Interviewer: A methionine sits between a glutamate and a leucine on a strand of our target, a GNAT family N-acetyltransferase from Enterobacterales. The binder facing it is a nanobody.

The target sequence: MPVRLATETDAAALIALDSVAQHEPPRAAQIRTWCGQGICYLAEEQGVVMGYGVLHYHFFGCGFIEMLMIGERYRRRGVGQALIAALKSHCRHPKLFTSTNRSNLPMQRLLLNAGFVASGQIDNLDDGDPERVFFIPAR

The starting design: EVQLVESGGGLVQPGRSLTLSCAASGFTLRYGREGWYRQAPGKQRELVAAIIEESLFYADSVKGRFTISRDNAKNSIYLQMNSLRPEDTALYYCAAGVYHANAKYWGQGTQVTVSS

The predicted pose of the binder on its target:
């Protein structure tokens, strides 16, 4: 499954795909920003965008996956695994982290299946639903 | 304007059942993370049950006793609470529109009291 760097011209397709952007106007603006910064990667097949992932280095200097979004229509088709593999291969730092809420079982399952291990918890970001941190060696 | 209105709370005896309802307006529940939280006096608010896409989550203390469901036609979510215990006494909140942050929308809560 091809994964490539998104550009600003891809933003509309990513916004249409993102379930949060349907209800959160700031998310649409955030997607445009990520595309413009050159940190957004998209998974596509025959011109159809199926998901995206965002990788930056603002987590104690380590690689961090800020966002991993798979379109509702494309779930359970290996898109998440393909995005993770691509983000890991593009990661310039030996350590790659990400996080998700305790309640987000589908994301936790994807991360564990991709080889991430639990690496801590952050309380107080969401009431009663702590953020779980995950780690994988990228190099 | 987004509104979440809980109903169905009350006083019940231990071992009995209760169904909470949450009707949403100004927001389509199908496209967000939806859940039930509860807060007992003097305690932190805790997530009780959630629907995330097609996946269900339950706190360990309620697994097997509580069931969350969503009716997209009525834009509502429900919490079926069976085998209620005194420890389930709390103010129960409906929440919606949450990814990567606190819930964007909260109801005002409905009181559930479980006592003899």

How should we read the comparisons?

Designer: Structures and binding effects alike come from computation rather than measurement. Numbering is sequential along each chain, with no antibody scheme. Each trial makes substitutions in the working design, the best binder so far.

Interviewer: Is the interaction likely to be reinforced by F27L+S55M?

Designer: No, likely undermined. Beforehand, F27 in CDR1 rests against target H23, and S55 in CDR2 against target P106. The variant cannot be placed reliably, and neither substitution can be blamed alone.

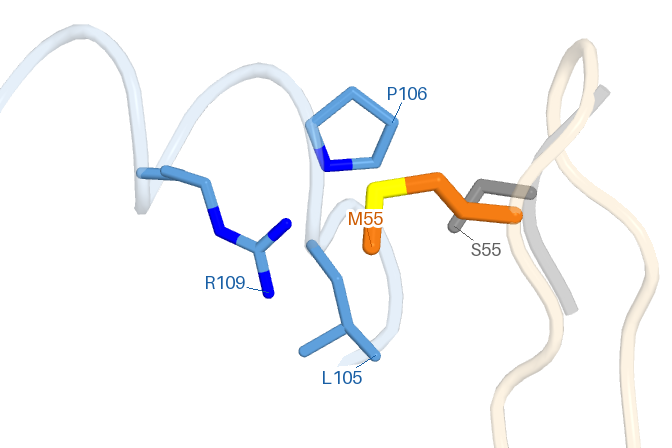
S55M beside target L105, P106 and R109, with the old side chain gray, the new one orange and target residues blue. Each close-up shows one of several predicted models, with close polar atoms joined by dashes; the discussion ignores those that don't recur across predictions.

Interviewer: Does R33S improve binding?

Designer: No, predicted binding is far worse. R33 in CDR1 hydrogen-bonds to target N101. Serine is probably too short to do so, though the variant's placement is uncertain.

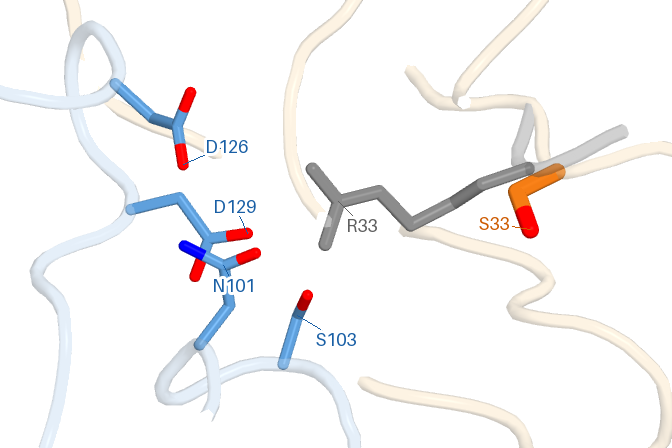
R33S laid onto the earlier pose, near target N101, S103, D126 and D129.

Interviewer: Does N102W give the target a stronger partner?

Designer: No, an equivalent one is predicted, so N102 stays. This CDR3 asparagine makes backbone-mediated hydrogen bonds with target D126 and D127, whereas tryptophan leans on target P26. Binder K104 gains a salt bridge to target D126, while binder R45 and F57 lose target D127 and R102, respectively. The gains and losses may cancel.

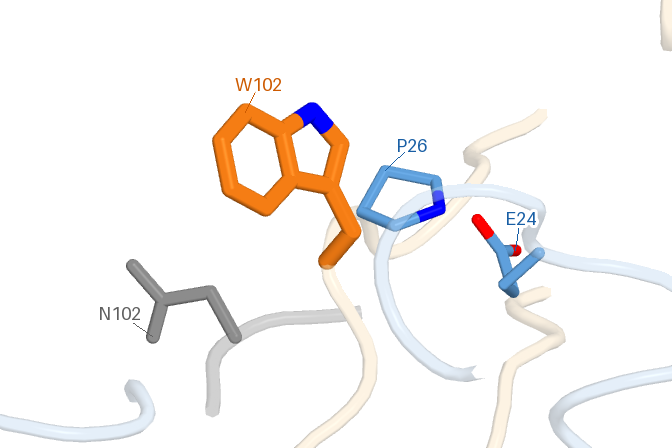
N102W near target E24 and P26, with the old binder laid onto the new pose.

Interviewer: Is the H100A version a better binder?

Designer: No, it is predicted to be far poorer. H100 in CDR3 lies against target M67, that strand methionine. Alanine presumably gives up this packing, but there is no dependable pose to confirm it.

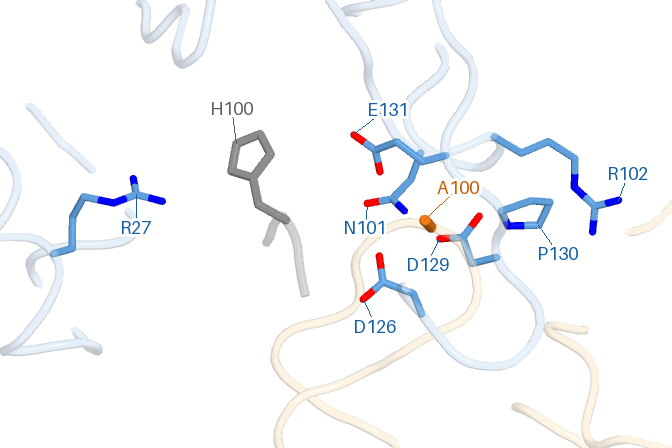
H100A laid onto the earlier pose, with target residues including R27, N101, D126 and E131.

Interviewer: H100K: gain, loss, or wash?

Designer: A predicted gain, and it becomes the working design. Lysine keeps the M67 contact and hydrogen-bonds to the backbone of target E66 and S99, while its own backbone bonds to target R27. Its flexible chain and terminal amine seem suited to reaching backbone carbonyls. Binder Y99 also picks up target R27 and M67, although the binder loses F27's packing on H23, R45's bridge to D127 and N102's bond to D126.

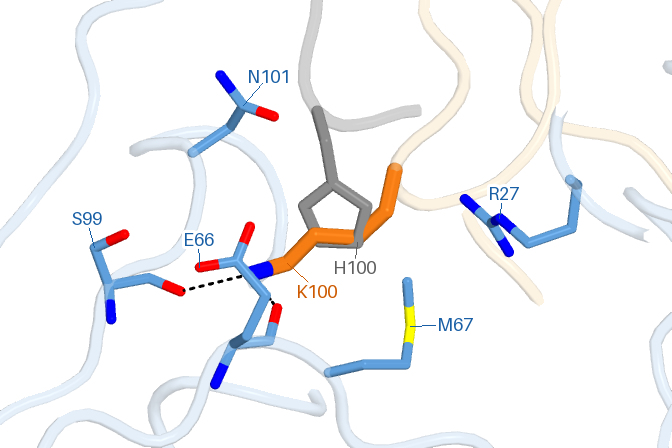
H100K among target R27, E66, M67, S99 and N101.

Interviewer: After S55D, does the nanobody bind more or less avidly?

Designer: Less avidly, the prediction suggests. Aspartate retains serine's contact with target P106, adds L105 and forms a salt bridge with R109. Binder I52 reaches P106 too. These added contacts don't explain the loss.

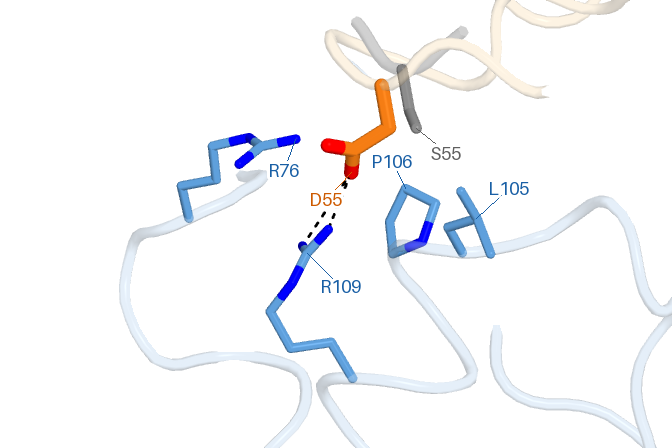
S55D with target R76, L105, P106 and R109.

Interviewer: Is S55W likely to reinforce the interaction?

Designer: No, it is expected to undermine it severely, and no trustworthy pose emerges. All the replacements tried here are bigger than serine, so room beside target P106 may be limited.

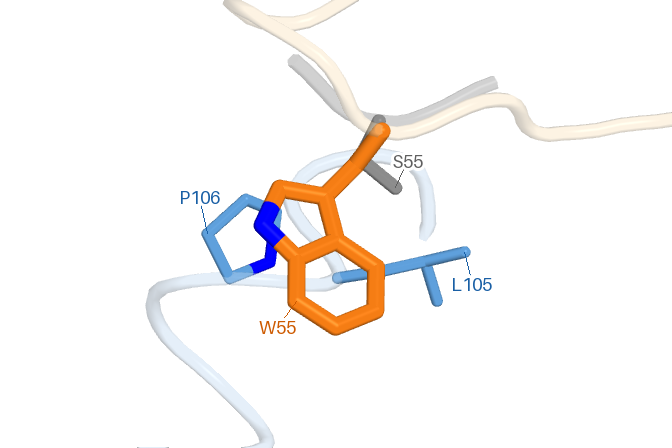
S55W beside target L105 and P106.

Interviewer: Does K100F improve binding?

Designer: No, computed binding is much worse, and the binder's position is unresolved. Phenylalanine could in principle pack against methionine, but its ring cannot donate lysine's hydrogen bonds to target E66 and S99, which may be the problem.

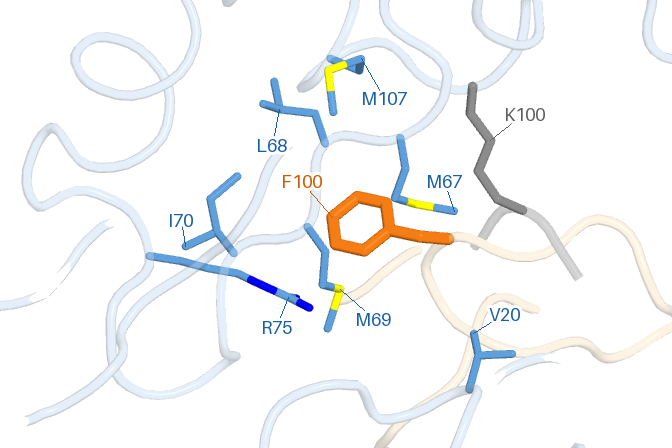
K100F laid onto the earlier pose, with target residues including V20, M67, L68 and M107.

Interviewer: Would E54G+K100V make a stronger partner?

Designer: No, a far weaker one is predicted, with no reliable placement. Glycine removes the CDR2 carboxylate that pairs with target R76, and valine removes the amine that bonds to the target backbone. Either or both could be responsible.

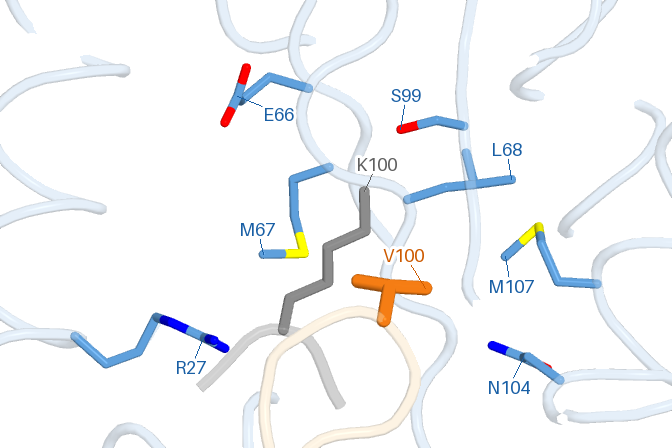
K100V with target residues including R27, E66, M67 and S99.

Interviewer: With K100 in place, is the R33S version the better binder?

Designer: No, again far poorer in the prediction. Here R33 only grazes target N101 and S103, and serine makes no lasting contact. The binder shifts, and its F57 loses target L105. Arginine may help set the binder's orientation more than its sparse contacts suggest.

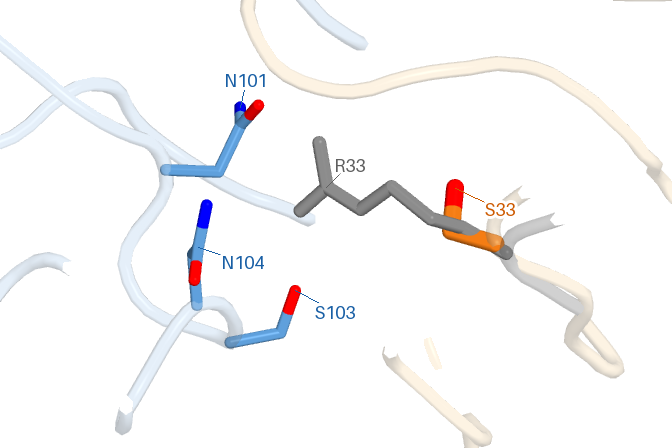
R33S near target N101, S103 and N104.

Interviewer: Quick check on E54Q+F57S: gain, loss, or wash?

Designer: A large predicted loss. Neutral glutamine gives up the salt bridge to target R76. In the same CDR2 loop, F57 covers target S103 and L105, whereas serine reaches only S103. Binder F27 regains target H23, apparently too little compensation. The trial cannot separate lost charge from lost packing.

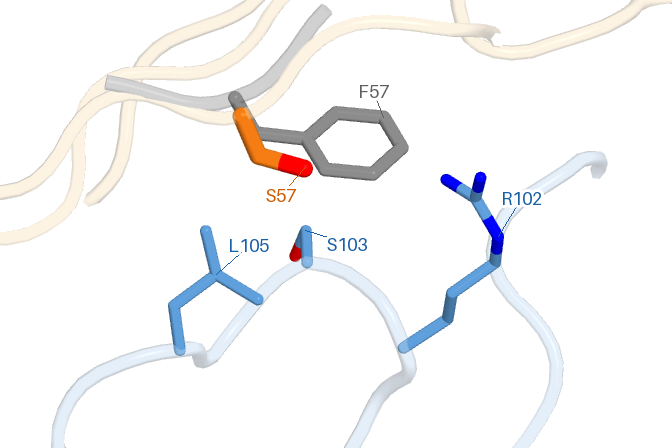
F57S beside target R102, S103 and L105.

Interviewer: After E54D+K100R, is binding more or less avid?

Designer: More avid, as modelled, and both substitutions enter the working design. D54 preserves the bridge to target R76. R100 keeps lysine's contacts with target E66, S99 and M67, drops the backbone bond to R27, and adds a salt bridge to E131. That new pairing is a plausible cause, but neither substitution is tested alone.

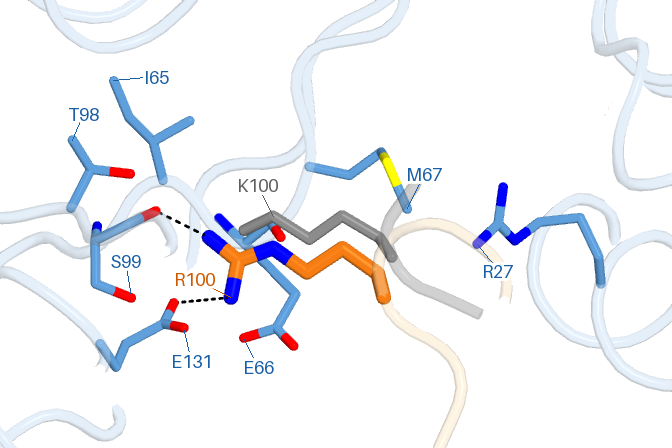
K100R with target residues including E66, M67, S99 and E131.

Interviewer: Is the interaction likely to be reinforced by Y31V+I52V?

Designer: No, likely left as is, and neither is kept. In CDR1, valine retains tyrosine's contact with target H23 but loses S19. In CDR2, valine lies against target S103 and N104 just as isoleucine does. Both positions seem to tolerate a smaller side chain.

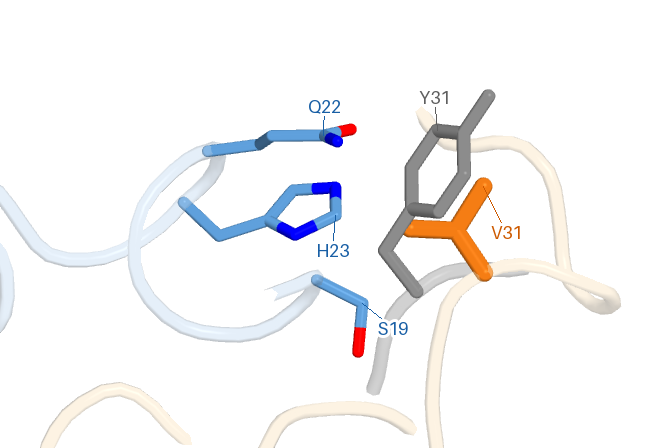
Y31V near target S19, Q22 and H23.

Interviewer: Does G32Y improve binding?

Designer: Yes, by a large predicted margin, so it joins the working design. This CDR1 glycine has no stable target contact, while tyrosine both packs against target E24 and hydrogen-bonds to it. Neighbouring R33 gains a hydrogen bond to target N101 and a salt bridge to D126. Binder Y99 bonds to the backbone of target L68, though binder V98 leaves target V20. Replacing flexible glycine may also steady the loop.

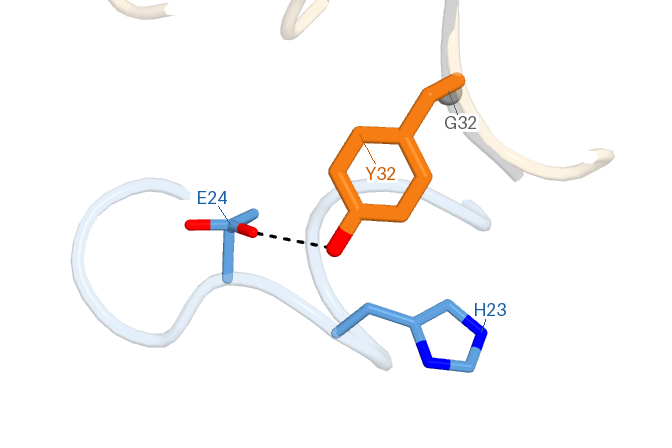
G32Y beside target H23 and E24.

Interviewer: Does R33A give the target a stronger partner?

Designer: No, a much weaker one is expected, so R33 stays. Arginine now bonds to target N101 and pairs with both D126 and D129, and alanine holds none of them. Binder Y31 also loses target H23, and binder Y99 its bond to L68. That acidic target loop appears to need a long, positive side chain.

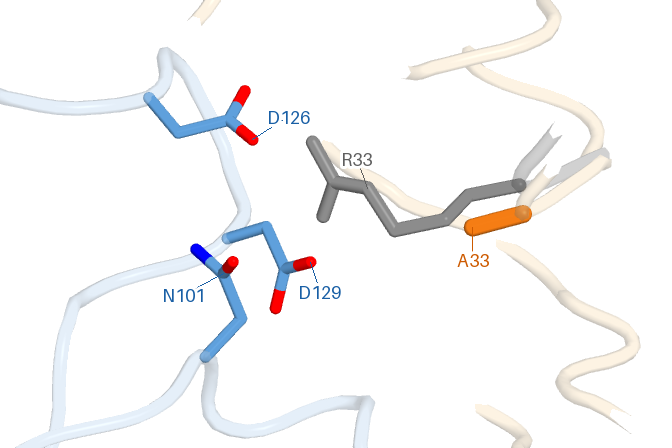
R33A with target N101, D126 and D129.

Interviewer: Which design ranks best overall?

Designer: The one carrying G32Y+E54D+H100R relative to the start. Its predicted binding is far better, and its interface is modelled with confidence.

Its sequence: EVQLVESGGGLVQPGRSLTLSCAASGFTLRYYREGWYRQAPGKQRELVAAIIEDSLFYADSVKGRFTISRDNAKNSIYLQMNSLRPEDTALYYCAAGVYRANAKYWGQGTQVTVSS

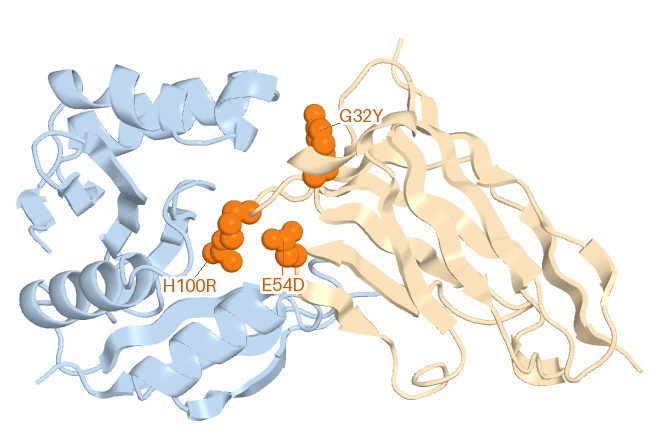
The final complex, with the target pale blue, the binder pale orange and the side chains of G32Y+E54D+H100R as orange spheres.

Interviewer: What does this target want from a binder?

Designer: The predictions favor long, positive side chains at two binder positions. R33 meets target N101, D126 and D129. R100 lies along target M67, bonds to the strand backbone and pairs with E131, and lysine there also outranks histidine. They favor tyrosine at binder position 32, offering target E24 both a ring and a hydrogen bond.

In CDR2 they favor a small serine at 55, against target P106. Keeping F57 and an acidic residue at 54 looks prudent, although that evidence comes from paired substitutions, and D54's bridge to target R76 is not among the final contacts. Binder positions 31, 52 and 102 appear more forgiving.

The predictions argue against shortening R33, putting small or purely hydrophobic side chains at 100, and adding bulk or negative charge at 55, even where the model shows extra contacts.